# An antibody Fv against Escherichia coli acyl carrier protein

An arginine near the end of a helix, flanked by a tyrosine and a phenylalanine, was the landmark of this site on Escherichia coli acyl carrier protein. The structures and outcomes described here were computed, not measured, and remain plausible but untested predictions.

Target: MVNREIVMDYILSCLQDLVENGVEIKPDSDLVNDLGLESIKVMDLLMMLEYRFDISIPINILLDVKTPAQLMETLLPWLENK

Starting Fv: VH: EVKLEESGGGLVQPGGSMKLSCAASGFTSGLHLIDWVRQSPEKGLEWVAEILKSRRGIAIHYAESVKGRFTVSRDDSKSSVYLQMNSLRAEDTGIYYCSGGFFEYWGQGTLVTVSA VL: QVVLTQSPGIMSASPGEKVTITCSASSSINHVYWFQQKPGTSPKLWIYSTSNLASGVPARFRGSGSGTSYSLTISRMEAEDAATYYCQQVSPSTVTFGGGTKLEIK

A model of the two together, with the target as the first chain:
Amino acid sequence: MVNREIVMDYILSCLQDLVENGVEIKPDSDLVNDLGLESIKVMDLLMMLEYRFDISIPINILLDVKTPAQLMETLLPWLENK
Amino acid sequence: EVKLEESGGGLVQPGGSMKLSCAASGFTSGLHLIDWVRQSPEKGLEWVAEILKSRRGIAIHYAESVKGRFTVSRDDSKSSVYLQMNSLRAEDTGIYYCSGGFFEYWGQGTLVTVSA
Amino acid sequence: QVVLTQSPGIMSASPGEKVTITCSASSSINHVYWFQQKPGTSPKLWIYSTSNLASGVPARFRGSGSGTSYSLTISRMEAEDAATYYCQQVSPSTVTFGGGTKLEIK
Repeated sequence: MVNREIVMDYILSCLQDLVENGVEIKPDSDLVNDLGLESIKVMDLLMMLEYRFDISIPINILLDVKTPAQLMETLLPWLENK
Repeated sequence: EVKLEESGGGLVQPGGSMKLSCAASGFTSGLHLIDWVRQSPEKGLEWVAEILKSRRGIAIHYAESVKGRFTVSRDDSKSSVYLQMNSLRAEDTGIYYCSGGFFEYWGQGTLVTVSA
Repeated sequence: QVVLTQSPGIMSASPGEKVTITCSASSSINHVYWFQQKPGTSPKLWIYSTSNLASGVPARFRGSGSGTSYSLTISRMEAEDAATYYCQQVSPSTVTFGGGTKLEIK
């Protein structure tokens, strides 16, 4: 069963691996400004999610995504369409 | 209905090898993610390895305690995942489960005993 | 890598007692999952994403926690709740289980 809570759990766990030690990670943290992720690291995050949930995410739907919560909401329709 | 069944366990001497099988049925989106978990009285549940197949490819991860000795593989034509265990040690003794669906489904387990 | 430490290792409770089992993480994490296992059977997913009951789990169970401290609570112990409970954390490359808590009925 894949729902918004499981998706959010995994996003935050991936961010713990990608973000500098000591940086607080919240669902509303800005991926770039608060968490300091460079574009390469954001692409790593997306790849982790595509592997984990077996989805293919078009880059254009992510243009306005800035936070883990926004990313989770954007991914849910793609999980439902599998 | 989703079902998982492990097989291939038994008695083996230290340093020996053994191959476990995990047969899966009932998965609507195919065999996406399988984890191997073992259990002993001393350590309880201990994650061993996972194999994940997605449209991007295959990813495999191992617990540090088995890395270099255990190898996971899959055969999609048989809906099966395998755990090849080499250089077995007494501490590898336990019940081995395969689990799928993000740990929602578990097989019944197969006993591996490593003893002289 | 995160280490999960469960407490107590073994406990007994009488019918109707409140039971609390804890799971402590060696560093801050964002979730735990809980599994119930009875002798001779496979583990069952019991609580997911810290606080959500899996299908068929009685409402007397509750999961809670954040950071390094998580718990599973039974508001009133029933004989059928006697089992071993494991907490779990999943990361991109590693899965970790706690050592388990064996809950017995008095």

Numbering runs sequentially along each chain. Binder residues are marked VH or VL, and all others belong to the target.

In the starting model, VH Glu50 formed a salt bridge with that arginine, Arg52, while CDR-H2 lay along Tyr51 and the loop beginning at Asp54. VL faced the target's first helix, around Asp9 and Ser13.

## Step 1

With VH glutamate 104 to aspartate and VL serine 91 to arginine, the predicted association improved. The shorter acid in CDR-H3 gave up a hydrogen bond to the Met1 backbone. In CDR-L3, where serine had only grazed Tyr10 and Ser13, arginine reached Asp17 and formed a salt bridge, the likelier source of the gain. Both replacements were carried forward as the current lead.

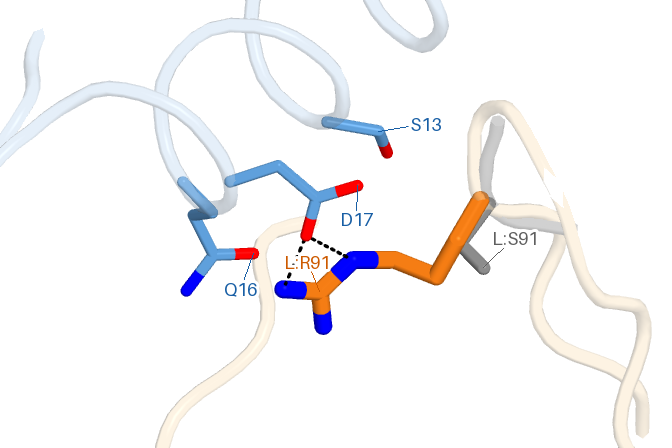
VL serine 91 to arginine near Ser13, Gln16 and Asp17, with the old side chain gray, the new one orange and target residues blue. The close-ups each come from a single predicted structure, whose polar contacts are dashed; the text counts only contacts that most of the models share.

## Step 2

With VH leucine 33 to tyrosine, VL tyrosine 48 to proline and VL arginine 91 to leucine in place, the binder was predicted to fall far behind the current lead. The model could not place it reliably. Leucine cannot pair with Asp17, and proline cannot reproduce the framework tyrosine's hydrogen bond to Asn3. VH Leu33 had only brushed Arg52.

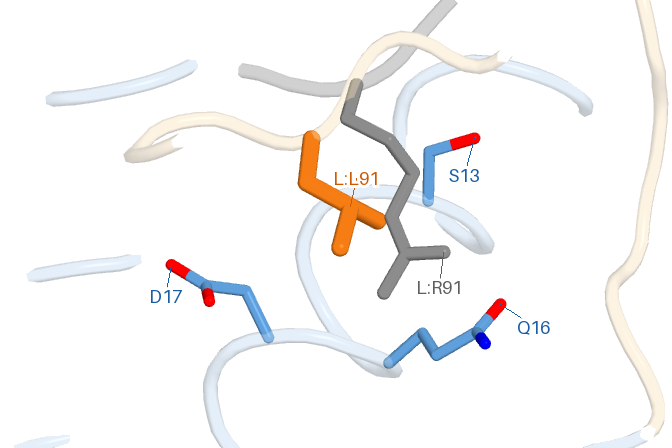
VL arginine 91 to leucine, with Ser13, Gln16 and Asp17.

## Step 3

For the variant combining VH leucine 33 to phenylalanine, VH isoleucine 58 to phenylalanine and VL isoleucine 29 to aspartate, modelled binding was much worse, with no dependable pose. The original residues had only skimmed Arg52, Tyr51 and Gln16, respectively, so lost contacts explained little. The new bulk or charge may have disturbed the loops themselves.

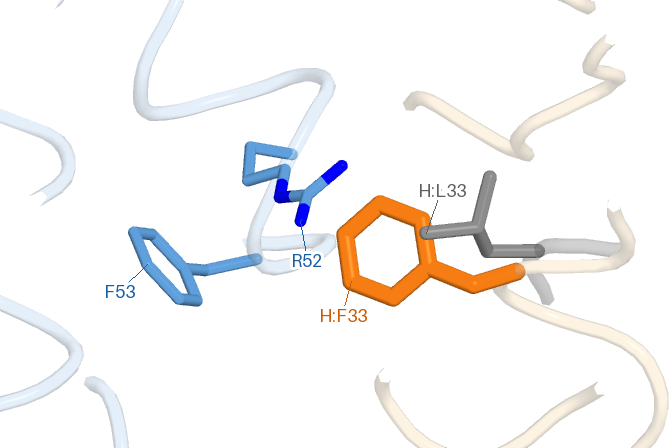
VH leucine 33 to phenylalanine, overlaid on the earlier pose, with Arg52 and Phe53.

## Step 4

With VH arginine 55 to valine, VL asparagine 30 to lysine and VL glutamine 89 to arginine, the computed association deteriorated sharply, leaving the pose uncertain. VH Arg55 had held Asp54 through a salt bridge and hydrogen bonds, and valine has neither the charge nor the reach. VL Asn30 had hydrogen-bonded to Ser13, while VL Gln89 was peripheral.

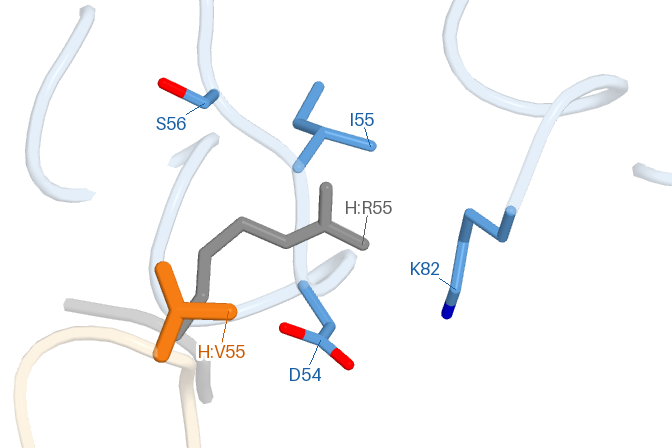
VH arginine 55 to valine, overlaid on the earlier pose, with Asp54, Ile55, Ser56 and Lys82.

## Step 5

With VL asparagine 30 to alanine and VL histidine 31 to leucine in place, the binder was expected to underperform the current lead badly. No convincing complex emerged. These CDR-L1 neighbours had rested against Leu12 and Asp9, respectively, and both had hydrogen-bonded to Ser13. Nonpolar side chains probably left that hydroxyl short of partners.

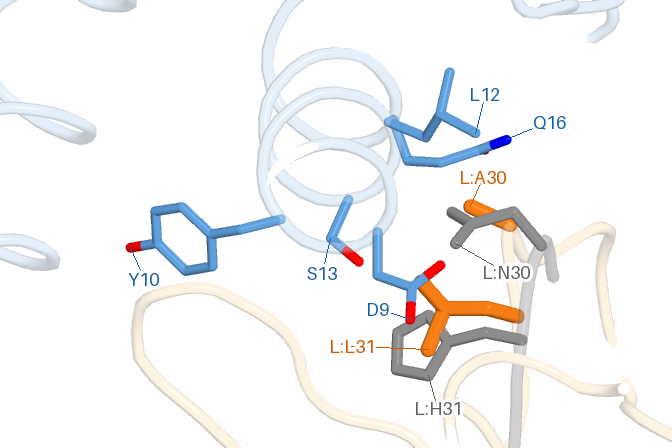
VL asparagine 30 to alanine and histidine 31 to leucine, with Asp9, Leu12 and Ser13.

## Step 6

For VL histidine 31 to glutamine together with VL arginine 91 to serine, the interface was predicted to bind much worse. Glutamine stayed against Asp9 but missed Ser13, serine surrendered the Asp17 salt bridge, and the VL Ser28 backbone let go of Gln16. Gains elsewhere, including a salt bridge from VH Glu50 to Arg52, apparently could not compensate.

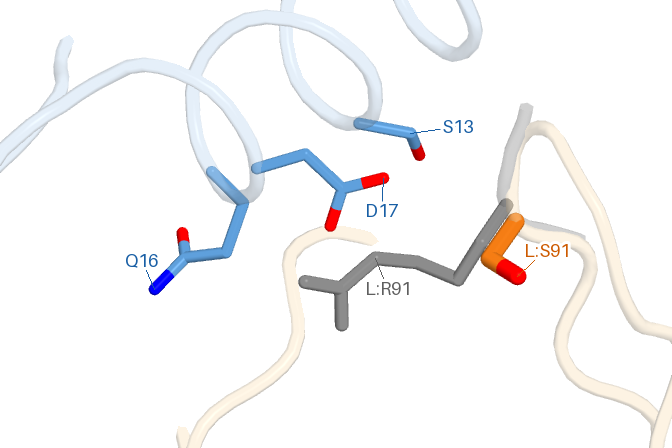
VL arginine 91 to serine, with Ser13, Gln16 and Asp17.

## Step 7

With VH arginine 55 to lysine and VL histidine 31 to methionine, the modelled association weakened. Lysine preserved the salt bridge and hydrogen bonds to Asp54 but lost arginine's close fit against Asp54 and Ile55. Methionine still touched Asp9, without bonding to Ser13. VL Asn30 gained contact with Gln16, and the retained charge may have limited the damage.

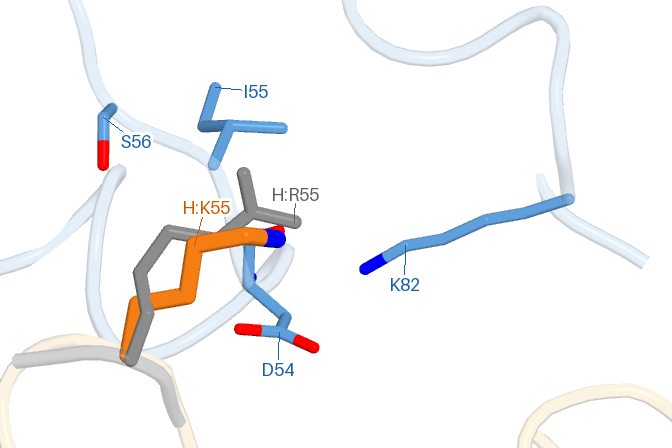
VH arginine 55 to lysine, with Asp54, Ile55, Ser56 and Lys82.

## Step 8

With VL serine 28 to glutamine, VL histidine 31 to lysine and VL valine 90 to glutamine in place, the binder trailed the current lead by a wide predicted margin. Its position was unresolved. VL Ser28 and VL Val90 had bonded to Gln16 and Ser13 through their backbones, which longer side chains might have displaced. The histidine's bond to Ser13 was also at stake.

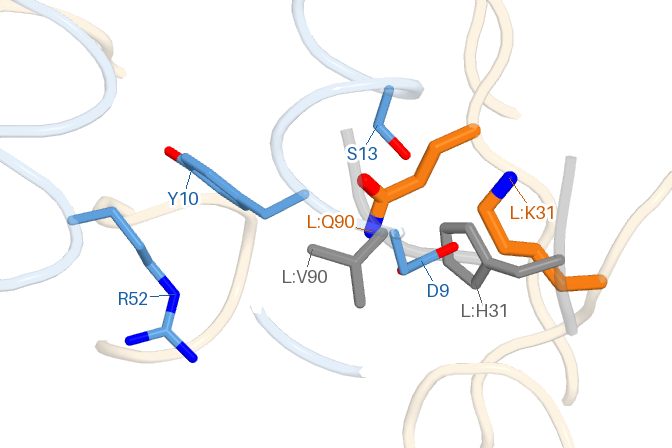
VL histidine 31 to lysine and valine 90 to glutamine, with Asp9, Tyr10 and Ser13.

## Step 9

For the variant carrying VH serine 54 to arginine, VL serine 49 to valine and VL arginine 91 to asparagine, computed binding was far worse, and no pose could be trusted. Valine removed the CDR-L2 hydroxyl that had bonded to Asp9, and asparagine cannot form a salt bridge with Asp17. Arginine may also have crowded the space VH Ser54 occupied against Tyr51 and Asp54.

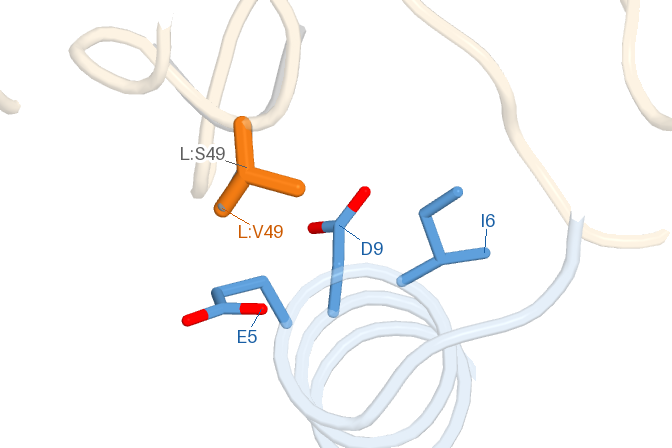
VL serine 49 to valine, with Glu5, Ile6 and Asp9.

## Step 10

With VH phenylalanine 102 to leucine and VL asparagine 30 to glycine, the predicted association fell away steeply, without a settled pose. The CDR-H3 ring had lain against Arg52 and Phe53, offering a flat face that leucine lacks. Glycine stripped away the side chain that met Leu12 and Ser13. Either loss could have been responsible.

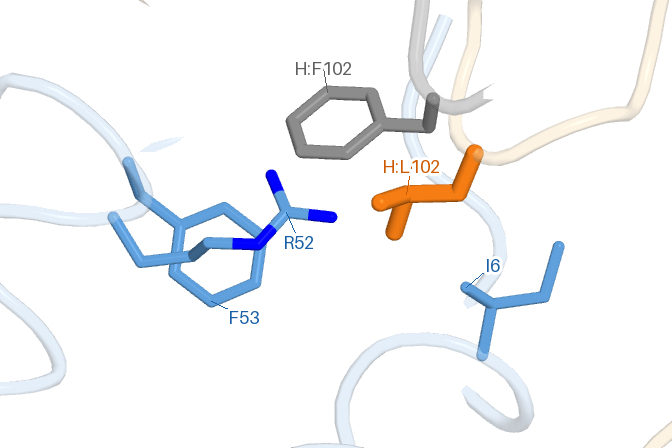
VH phenylalanine 102 to leucine, with Ile6, Arg52 and Phe53.

## Step 11

With VH leucine 31 to tyrosine and VL arginine 91 to serine in place, the binder was computed to lag far behind the current lead and could not be positioned with confidence. VH Leu31 had made no lasting contact, so suspicion fell on the missing Asp17 salt bridge, although tyrosine could have had its own cost.

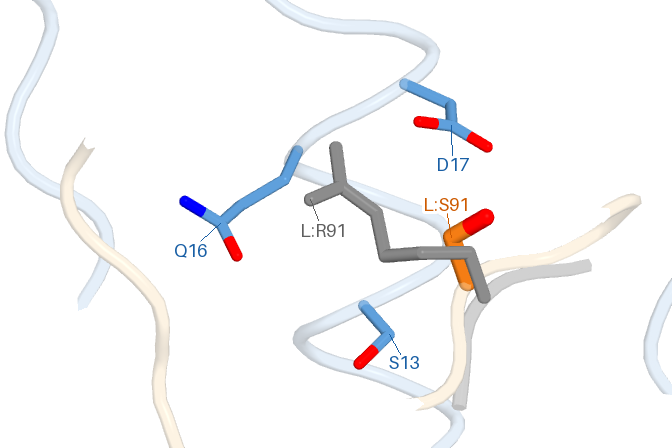
VL arginine 91 to serine, overlaid on the earlier pose, with Ser13, Gln16 and Asp17.

## Step 12

For VH isoleucine 58 to leucine, VL tyrosine 48 to glutamate and VL proline 92 to threonine together, predicted binding was much poorer and the pose indeterminate. The proline had nestled among Tyr10, Ser13, Cys14, Asp17 and Met48, where its compact ring probably also steadied CDR-L3. Glutamate removed the aromatic side chain that met Asn3 and Ile6. VH Ile58 had scarcely reached Tyr51.

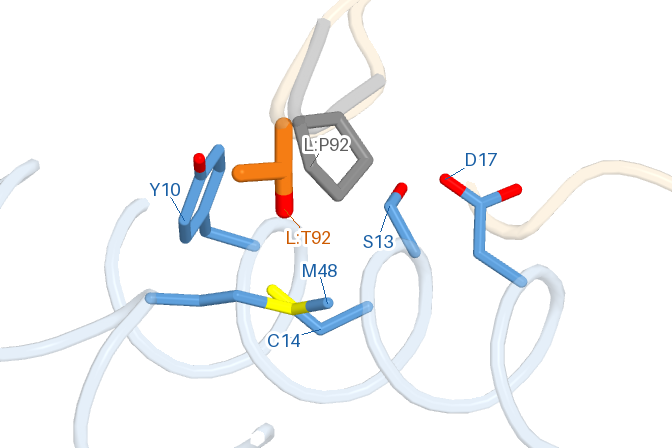
VL proline 92 to threonine, overlaid on the earlier pose, with Tyr10, Ser13, Cys14, Asp17 and Met48.

## Step 13

With VH arginine 55 to lysine, VL histidine 31 to tyrosine and VL valine 90 to serine, the modelled association deteriorated greatly, and no reliable complex formed. The same lysine had kept its hold on Asp54 in step 7, which pointed toward the VL replacements, both at positions that had bonded to Ser13.

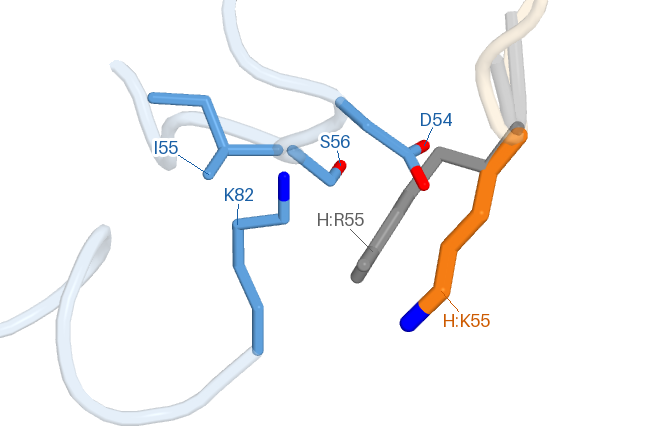
VH arginine 55 to lysine, overlaid on the earlier pose, with Asp54, Ile55, Ser56 and Lys82.

## Step 14

With VH glycine 30 to asparagine, VH leucine 52 to glutamine and VH lysine 53 to glutamine in place, the binder was predicted to outbind the current lead. VH Gln52 kept leucine's contact with Tyr51 and reached Arg52, where its amide bonded to the backbone. VH Leu33 and VH Glu50 also engaged Arg52, though VL Tyr48 left Ile6. VH Asn30 stayed clear of the target and VH Gln53 just grazed Asp54, so the closer hold on Arg52 seemed the best explanation. All three replacements were kept.

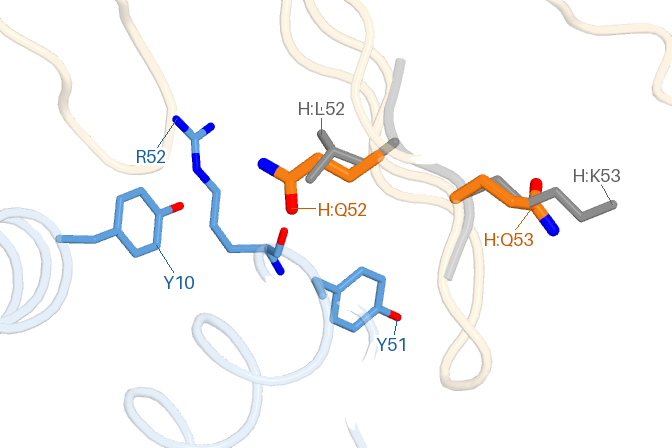
VH leucine 52 to glutamine and lysine 53 to glutamine, with Tyr10, Tyr51 and Arg52.

## Step 15

For the variant with VH arginine 56 to lysine, VH glycine 101 to glutamate and VL serine 93 to lysine, computed binding was better. VH Lys56 kept the salt bridge to the target's Glu50, gave up Met47, and added hydrogen bonds to Ser56 and, through its own backbone, Tyr51. VH Glu101 bonded to the Met1 backbone, which glycine had hardly approached, while VL Lys93 made no stable contact. The new bonds presumably outweighed the loss of the one from VH Gln52 to Arg52, and this became the current lead.

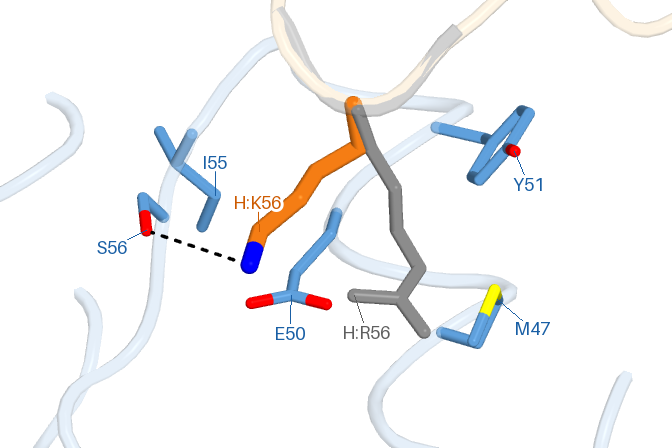
VH arginine 56 to lysine, with the target's Met47, Glu50, Tyr51, Ile55 and Ser56.

## Step 16

With VH leucine 33 to tryptophan and VH glutamine 53 to asparagine, the predicted association worsened considerably. Tryptophan still lay against Arg52, but asparagine lost the faint contact with Asp54, and VH His32 also came away from that aspartate. The bulky indole may have shifted CDR-H1, though these modest contact changes did not fully explain so large a drop.

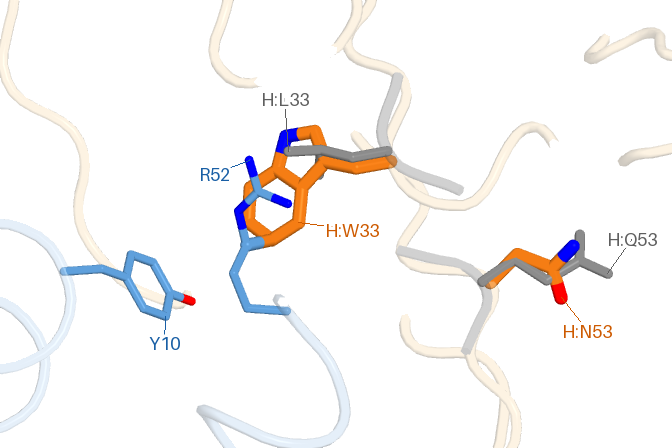
VH leucine 33 to tryptophan and glutamine 53 to asparagine, with Tyr10 and Arg52.

## What the target wanted

The best design came from step 15, combining its replacements with those of steps 1 and 14. It had a confidently modelled interface and was predicted to bind far better than the starting Fv.

Final Fv: VH: EVKLEESGGGLVQPGGSMKLSCAASGFTSNLHLIDWVRQSPEKGLEWVAEIQQSRKGIAIHYAESVKGRFTVSRDDSKSSVYLQMNSLRAEDTGIYYCSGEFFDYWGQGTLVTVSA VL: QVVLTQSPGIMSASPGEKVTITCSASSSINHVYWFQQKPGTSPKLWIYSTSNLASGVPARFRGSGSGTSYSLTISRMEAEDAATYYCQQVRPKTVTFGGGTKLEIK

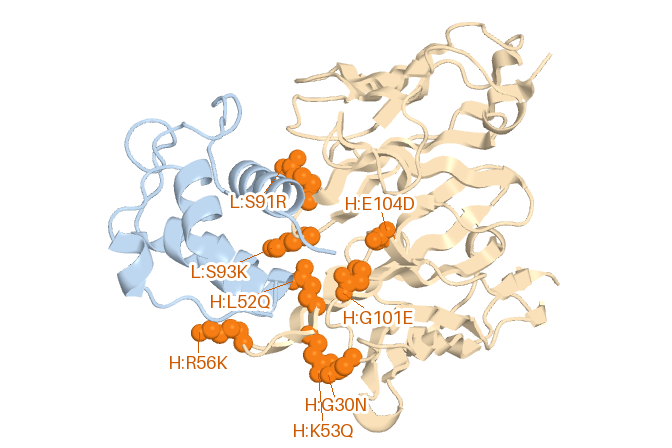
The final complex, with the target pale blue, the binder pale orange and side chains that differ from the start as orange spheres.

The predictions favored positive charges opposite the target's acids: arginine at VL 91 for Asp17, arginine at VH 55 for Asp54, and lysine at VH 56 for Glu50. Around Arg52 they favored an acid at VH 50, an aromatic ring at VH 102, leucine at VH 33 and glutamine at VH 52, with glutamate at VH 101 reaching Met1. Along the first helix, they favored retaining the polar VL Asn30, VL His31, VL Tyr33 and VL Ser49 near Asp9 and Ser13, VL Tyr48 at Asn3, and the compact VL Val90 and VL Pro92.

Replacements always came in groups, so these individual preferences remained inferences. On that basis, the predictions argued against aromatics at VH 33, neutral residues at VL 91, and replacing the CDR-L1 side chains that faced Ser13.